# Fitting a Helical Minibinder to an Aeromonas Winged Helix-Turn-Helix Protein

An exposed protein surface poses a problem of mixed chemistry: a binder must cover its nonpolar atoms while accommodating the charges and backbone groups among them. Here the target is a winged helix-turn-helix domain-containing protein from Aeromonas, and the site spans strands, loops and a short helical segment. The binder has 67 residues and two helices. All structures and binding effects below are computational estimates that only experiment could confirm.

Target sequence: MDPDHAPHLHAFGRFVLDSKQLTLTRSQDGNPTSVRVSAAEARLLHFFLTHAGCLHSKETLLAIGWDGRPVSASSLPVAIANLRRYLDTPEQEAVIRTLPRQGYLLMLSPAAMQAIPTTSPPP

Starting binder: SEESEEDRQRKIMLLFEYSEYGREAYKIQQILKAGRDSMSKEEIERYEKQLAEYYQKQRELMEEVLQ

Predicted complex (target, then binder):
């Protein structure tokens, strides 16, 4: 999605995150289904999408998801578990990896990356 | 001003279609990458024409999203 004209819709693979309405919609055989996500989950997923493949520390993700507010120690692991559940499809287009003691990263499949709109037109 | 639910759903469906054409284009790119040296010029031109059609569909879909 061109961020200048619809900055709240974030397409990747067979998913669209709506960071304004707080929904994650997926397409399965032409039948879209949606789940509601928390504000923290949407912020984390959006941050992951804009920094795919990069390792992010627990501290960075806590700051992003909860705006620096103090939260319980389980808040991030619970949010990560929920995101994993939402993203769990047979295609495995978007996978959150845990690197013990180091943090988390999002892996996007090459096909999912080709589906992400860019600011430049294709050739 | 607030985006209508109908307009939001229209954009989401257009983005799914955009993504589908992106995946199909990726498949053609892989075919060309793997087999170009063993293909005739006519085969290569057919795949390149199909790629151009998928890219054109993506451009049209994005124009609709931005409306």
């Amino acid at each position: 999605m061109d961020p200048d004209h619809a900055p709240h819709l974030h397409a990747f693979g067979r998913f669209v995150l709506d960071s304004k309405q707080l929904t994650l919609t997926r397409s399965q055989d032409g039948n879209p289904t949606s789940v509601r996500v928390s504000a923290a989950e949407a912020r984390l997923l959006h941050f992951f999408l804009t920094h795919a493949g990069c390792l992010h520390s627990k501290e960075t993700l806590l700051a992003i998801g909860w705006d620096g507010r103090p939260v319980s120690a389980s808040s991030l692991p619970v949010a990560i578990a929920n995101l994993r559940r939402y993203l769990d499809t047979p295609e495995q287009e978007a996978v959150i990896r845990t690197l013990p003691r180091q943090g988390y990263l999002l892996m996007l499949s090459p096909a999912a990356m080709q589906a992400i709109p860019t600011t430049s037109p294709p050739p | 001003s607030e985006e209508s639910e109908e307009d939001r759903q229209r954009k989401i469906m257009l983005l799914f279609e955009y993504s589908e054409y992106g995946r199909e284009a990726y498949k053609i790119q892989q075919i060309l990458k793997a087999g170009r040296d063993s293909m005739s010029k006519e085969e290569i031109e057919r795949y390149e024409k199909q790629l151009a059609e998928y890219y054109q569909k993506q451009r049209e879909l994005m124009e609709e999203v931005l409306q």

The binder's first helix makes most of the starting contacts. Each mutant is built from the best design so far, called the incumbent, and compared with it. Target residues are always identified as such; all others belong to the binder.

## 1. S19→Q/R23→F

S19 hydrogen-bonds to the backbone of target G13, while R23 lies against target R14, bringing like charges together. The double change is computed to be favorable and becomes the incumbent.

Q19 bonds to the backbone of target G13 and F15. F23 settles among target G13, R14, E93, A111, A112 and A115, and the binder's E20 gains a salt bridge to target R14. Replacing charge repulsion with nonpolar contact probably helps, although the two changes cannot be credited separately.

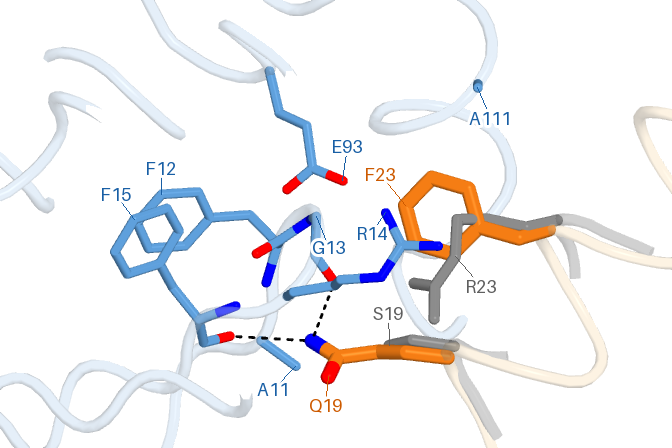
R23→F and S19→Q beside target G13, R14, F15 and A111, with old side chains gray, new ones orange and target residues blue. These views use one predicted model apiece and draw its polar contacts as dashes; the discussion ignores those that don't recur across predictions.

## 2. F16→L/I44→V/K49→R

F16 covers target R14, F15, V16, T25, R26 and S27, whereas I44 and K49 in the second helix make no lasting contact. The mutant outperforms the incumbent in silico, and all three changes are kept.

L16 rests on target V16 and S27, while V44 and R49 remain off the interface. I12 now reaches target T25, and Q19 adds a bond to the backbone of target F12. The smaller leucine may let its neighbors seat better.

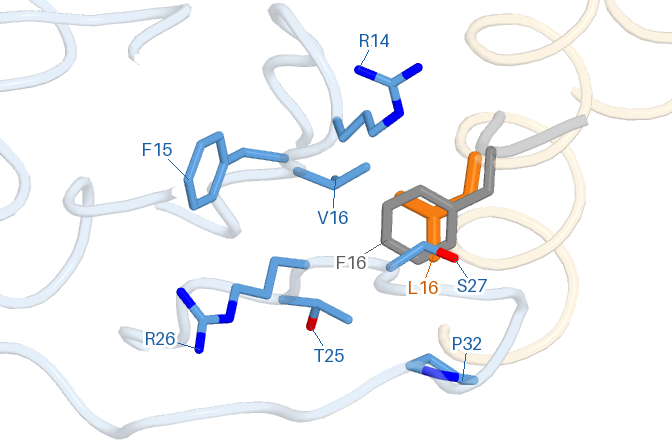
F16→L facing target V16, T25 and S27.

## 3. I12→M/L15→M/F23→Y

I12 and L15 share target L9 and V16, and F23 lies between target R14 and the helix bearing target A111. This mutant is far inferior by the score and is discarded.

No reliable binding arrangement emerges, so contacts cannot explain the loss. Flexible methionines may fit the nonpolar patch less well than branched side chains do.

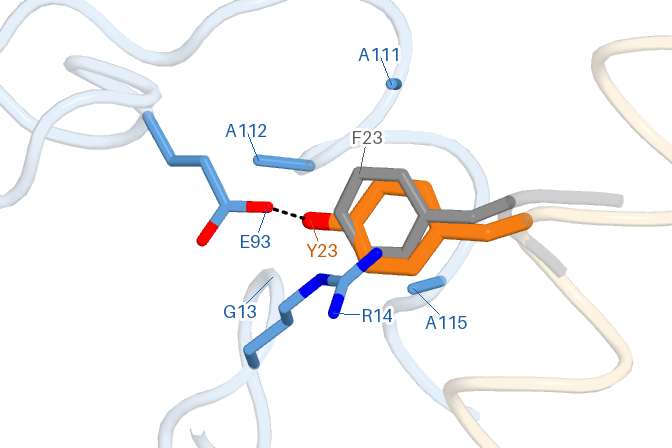
F23→Y among target R14, E93, A111 and A115.

## 4. K11→R/L16→N

K11 touches target L9 and bonds to the backbone of target H5; L16 contacts target V16 and S27. The pair is predicted to destabilize the complex greatly, and the incumbent stays.

The binder can no longer be placed with confidence. Asparagine is a plausible culprit, since its amide is costly to withdraw from water against a valine, but R11 may also contribute.

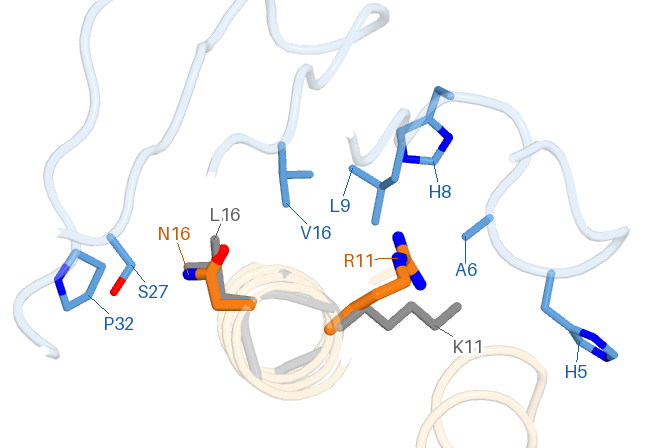
L16→N and K11→R overlaid on the incumbent's pose, near target H5, L9, V16 and S27.

## 5. K11→D/Y26→M

K11 reaches target H5 and L9, while Y26 lies on target P110, A111 and Q114. The mutant underperforms badly in silico and is dropped.

D11 only grazes the target, and M26 retains just target A111. E3 also loses its hydrogen bond to target H8. A short carboxylate and a flexible thioether probably replace neither lysine's long stem nor tyrosine's flat face.

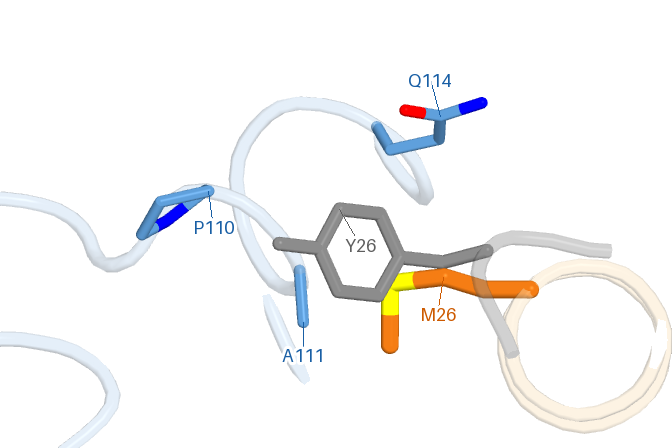
Y26→M beside target P110, A111 and Q114.

## 6. L16→F/R59→E/Q67→I

L16 sits on target V16 and S27, R59 brushes target P121, and Q67 has no stable partner. The combination is computed to be unfavorable and is not kept.

F16 spreads across the strands again, but I12 loses target T25, M13 loses target P32, and Q19 loses its bond to target F12. Together with mutant 2, this suggests that a ring at position 16 gains contact at its neighbors' expense.

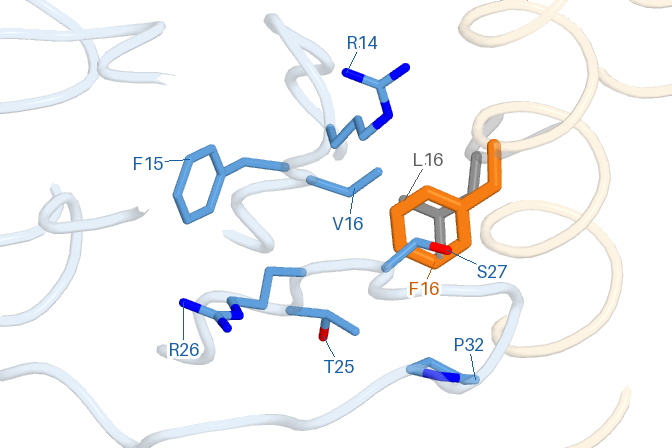
L16→F near target V16, T25, S27 and P32.

## 7. L16→S/F23→Y/Y55→F

L16 covers target V16, F23 spans target R14 and the nearby alanines, and Y55 skims target Q114 and P122. By the score, the mutant is far inferior, so the incumbent stands.

S16 scarcely reaches the strands, and F55 makes no steady contact. Y23 hydrogen-bonds to target E93 and keeps most of the ring's packing. Lost nonpolar contact at position 16 is therefore the likeliest cause.

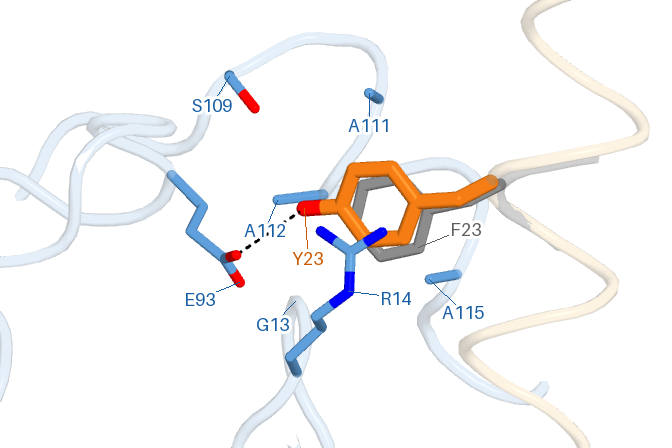
F23→Y with target G13, R14, E93 and A111.

## 8. E3→Q/Q19→M/V65→N

E3 bonds to target H8, Q19 bonds to the backbone of target F12, G13 and F15, and V65 has no persistent contact. These changes are predicted to destabilize the complex and are set aside.

M19 packs against target A11, F12, G13 and A115, but the hydrogen bonds from positions 3 and 19 disappear. Methionine may cover polar backbone groups without satisfying them.

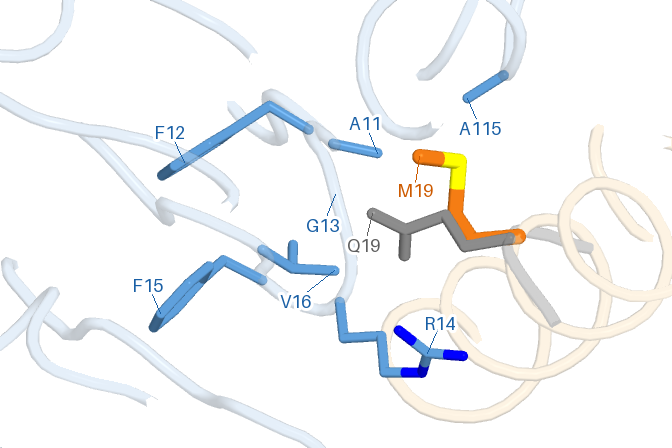
Q19→M beside target F12, G13, F15 and A115.

## 9. S1→N/I12→V/Q67→R

I12 rests on target L9, V16 and T25. At the chain ends, S1 grazes target K20 and Q67 has no regular partner. The mutant underperforms in silico, leaving the incumbent in place.

V12 keeps the same partners, and neither new terminal residue engages the target. The contacts give no clear explanation, though the shorter valine may fill the space less completely.

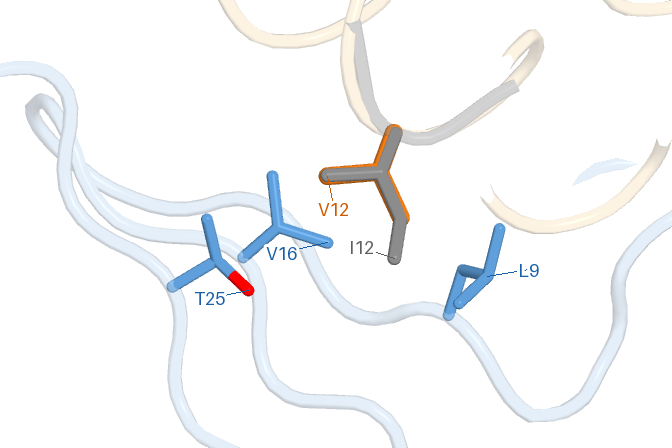
I12→V against target L9, V16 and T25.

## 10. G22→A/F23→R/Y26→K

G22 lies just within reach of target Q114 and A115, while F23 and Y26 together cover target R14 and the helical segment. The result is computed to be unfavorable, and no change is retained.

A22 meets target A115, but K26 holds only target Q114. R23 bonds to the backbone of target G13 and brings its charge close to target R14, whose salt bridge with the binder's E20 disappears. Repulsion and lost aromatic packing probably both count.

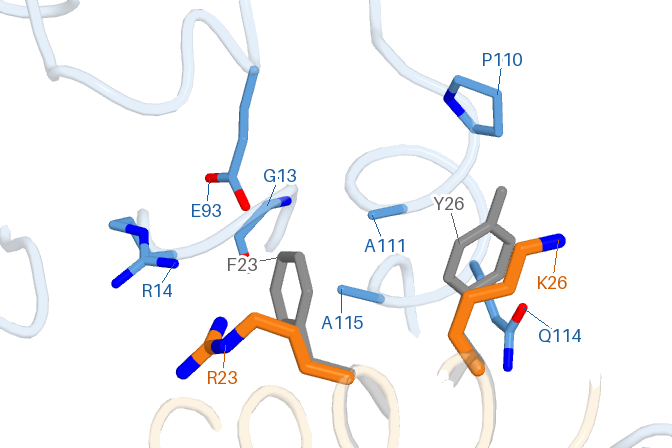
F23→R and Y26→K near target R14, P110, A111 and Q114.

## 11. I12→M/E20→R/L66→F

I12 contacts target L9, V16 and T25, E20 pairs with target R14, and L66 lightly touches target H5. A large destabilization of the complex is predicted, and the mutant is discarded.

Its placement is too uncertain to assign contacts. Charge reversal beside target R14 is a reasonable suspect, but I12→M also accompanies a large loss in mutant 3.

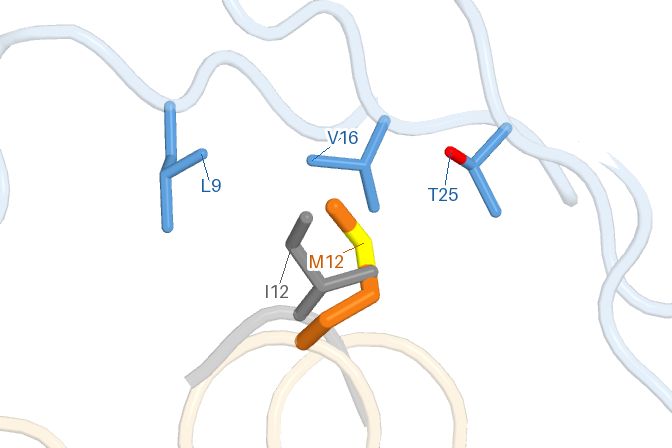
I12→M at target L9, V16 and T25.

## 12. E20→P/V65→G

E20 forms the salt bridge to target R14, whereas V65 has no steady role at the interface. This pair underperforms severely in silico and is dropped.

Again there is no dependable model of the complex. Besides removing the charge, proline interrupts helical hydrogen bonding, and glycine can loosen a helix, so the binder's own structure may suffer.

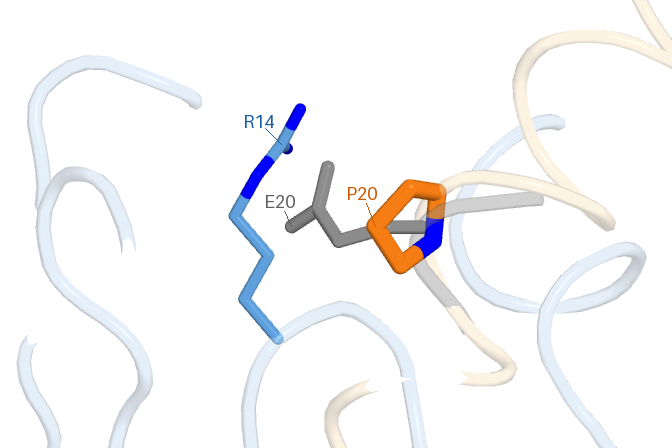
E20→P next to target R14.

## 13. Q19→S/F23→R

Q19 bonds to the target backbone and F23 covers target R14 and the alanines; both now return to their starting identities. The reversion is inferior by the score and is not adopted.

S19 makes only glancing contact. R23 again bonds to target G13 and crowds target R14, and the binder's E20 loses its salt bridge. The same loss occurs in mutant 10 with Q19 intact, which points to arginine as its cause.

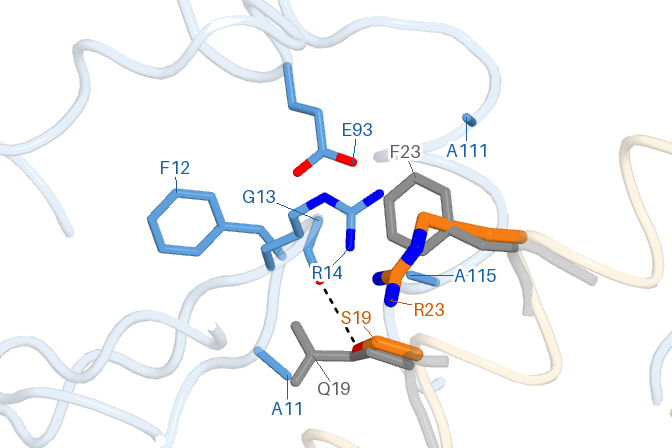
F23→R and Q19→S beside target G13, R14 and A115.

## 14. F23→H/L66→M

F23 touches target G13, R14, A111, A112 and A115, and L66 brushes target H5. The mutant is computed to be about neutral, so the incumbent remains.

H23 keeps target G13, R14 and A111 and adds a hydrogen bond to target E93, while M66 settles on target H5. A smaller, more polar ring seems tolerable, although M66 could be masking a cost.

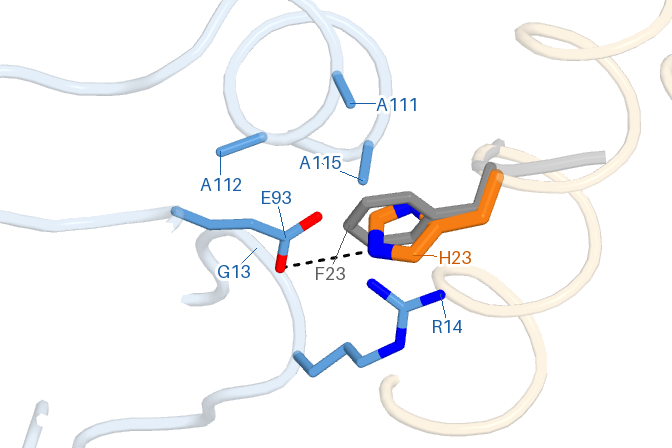
F23→H among target G13, R14, E93 and A111.

## 15. Y18→R/Q19→G/E64→Q

Y18 lies on target P117 and bonds to the backbone of target T118. Q19 bonds to target F12, G13 and F15, and E64 has no lasting contact. The changes are predicted to stabilize the complex, and this mutant becomes the incumbent.

R18 bonds to the backbone of target A115, G19 hardly touches the target, and Q64 stays free. L16 gains target R14, F15 and R26, while F23 gives up target G13, A112 and A115. Glycine may let the helix settle toward the strands, offsetting the lost hydrogen bonds, but its effect cannot be separated from that of the other changes.

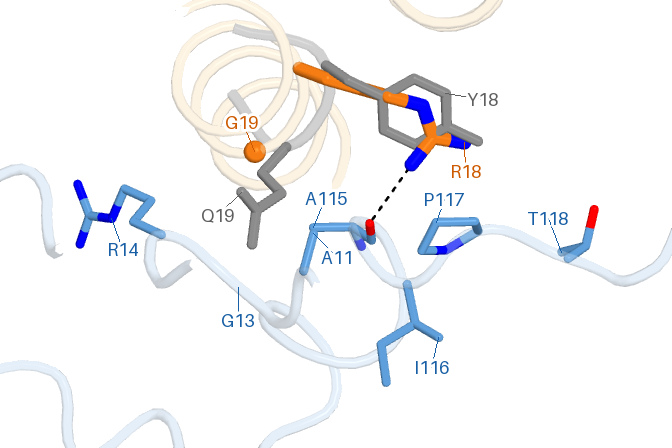
Q19→G and Y18→R near target G13, A115, P117 and T118.

## 16. S1→A/E20→V/Y26→W

In the new incumbent, S1 grazes target P3, E20 pairs with target R14 and bonds to target S27, and Y26 covers target P110 and A111. The mutant underperforms in silico and is set aside.

V20 still touches target R14 but can form neither polar interaction. W26 gains no new partner, and A1 is unengaged. Loss of the carboxylate is the simplest interpretation.

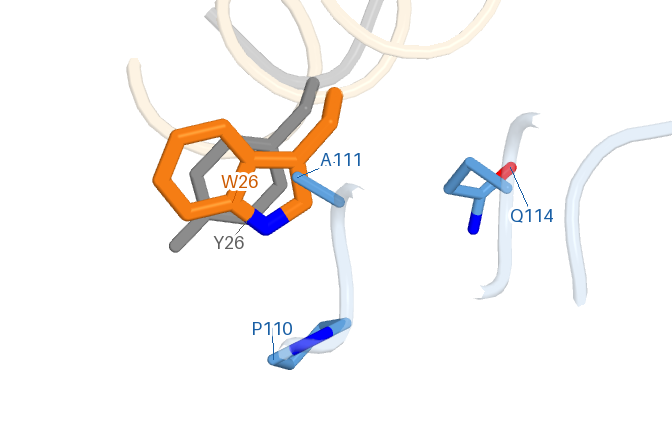
Y26→W facing target P110, A111 and Q114.

## 17. L16→S/L66→I

L16 now rests on target R14, F15, V16 and R26, while L66 makes no steady contact. The pair is computed to be strongly unfavorable and is not kept.

S16 only skims the strands and E3 loses its bond to target H8, although I66 gains target H5 and E20 bonds to the backbone of target G30. As in mutants 4 and 7, a small polar residue at position 16 accompanies a large loss, suggesting a need for nonpolar bulk.

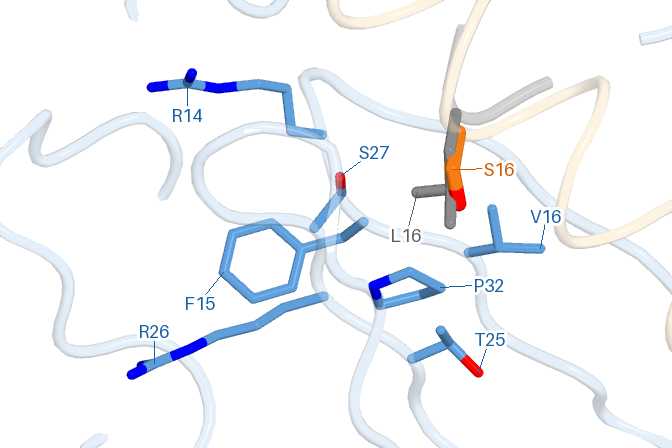
L16→S opposite target R14, F15, V16 and S27.

## The final design and what the target wants

Mutant 15 is the best design, far superior to the starting binder by the score, and its interface is predicted with confidence. It carries F16→L/Y18→R/S19→G/R23→F/I44→V/K49→R/E64→Q.

Final binder: SEESEEDRQRKIMLLLERGEYGFEAYKIQQILKAGRDSMSKEEVERYERQLAEYYQKQRELMEQVLQ

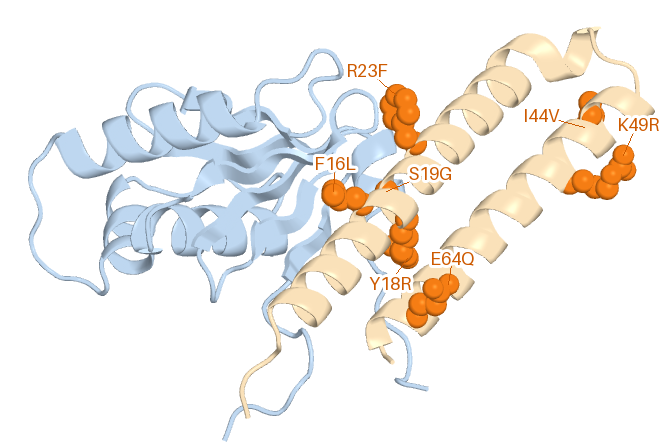
The final complex, with the target pale blue, the binder pale orange and side chains that differ from the start as orange spheres.

The predictions favor an aliphatic face on the first helix, with I12, L15 and L16 covering the strands around target L9 and V16. Farther along, they favor rings: phenylalanine, or perhaps histidine, at position 23 against target R14, and tyrosine at position 26 on target P110 and A111. Position 19 does best as glycine in company with R18, which bonds to the target backbone.

Polar contacts border this face, notably E20 with target R14 and S27. The modelled complex also retains K11 on target L9, E3 bonded to target H8, and the untested R8 paired with target D18. The changes kept in the second helix have no demonstrated benefit of their own.

Because every mutant combines changes, single-position preferences remain inferences. With that caution, the predictions argue against small polar residues or phenylalanine at position 16, methionine or valine at 12, arginine at 23, and giving up either the ring at 26 or the carboxylate at 20.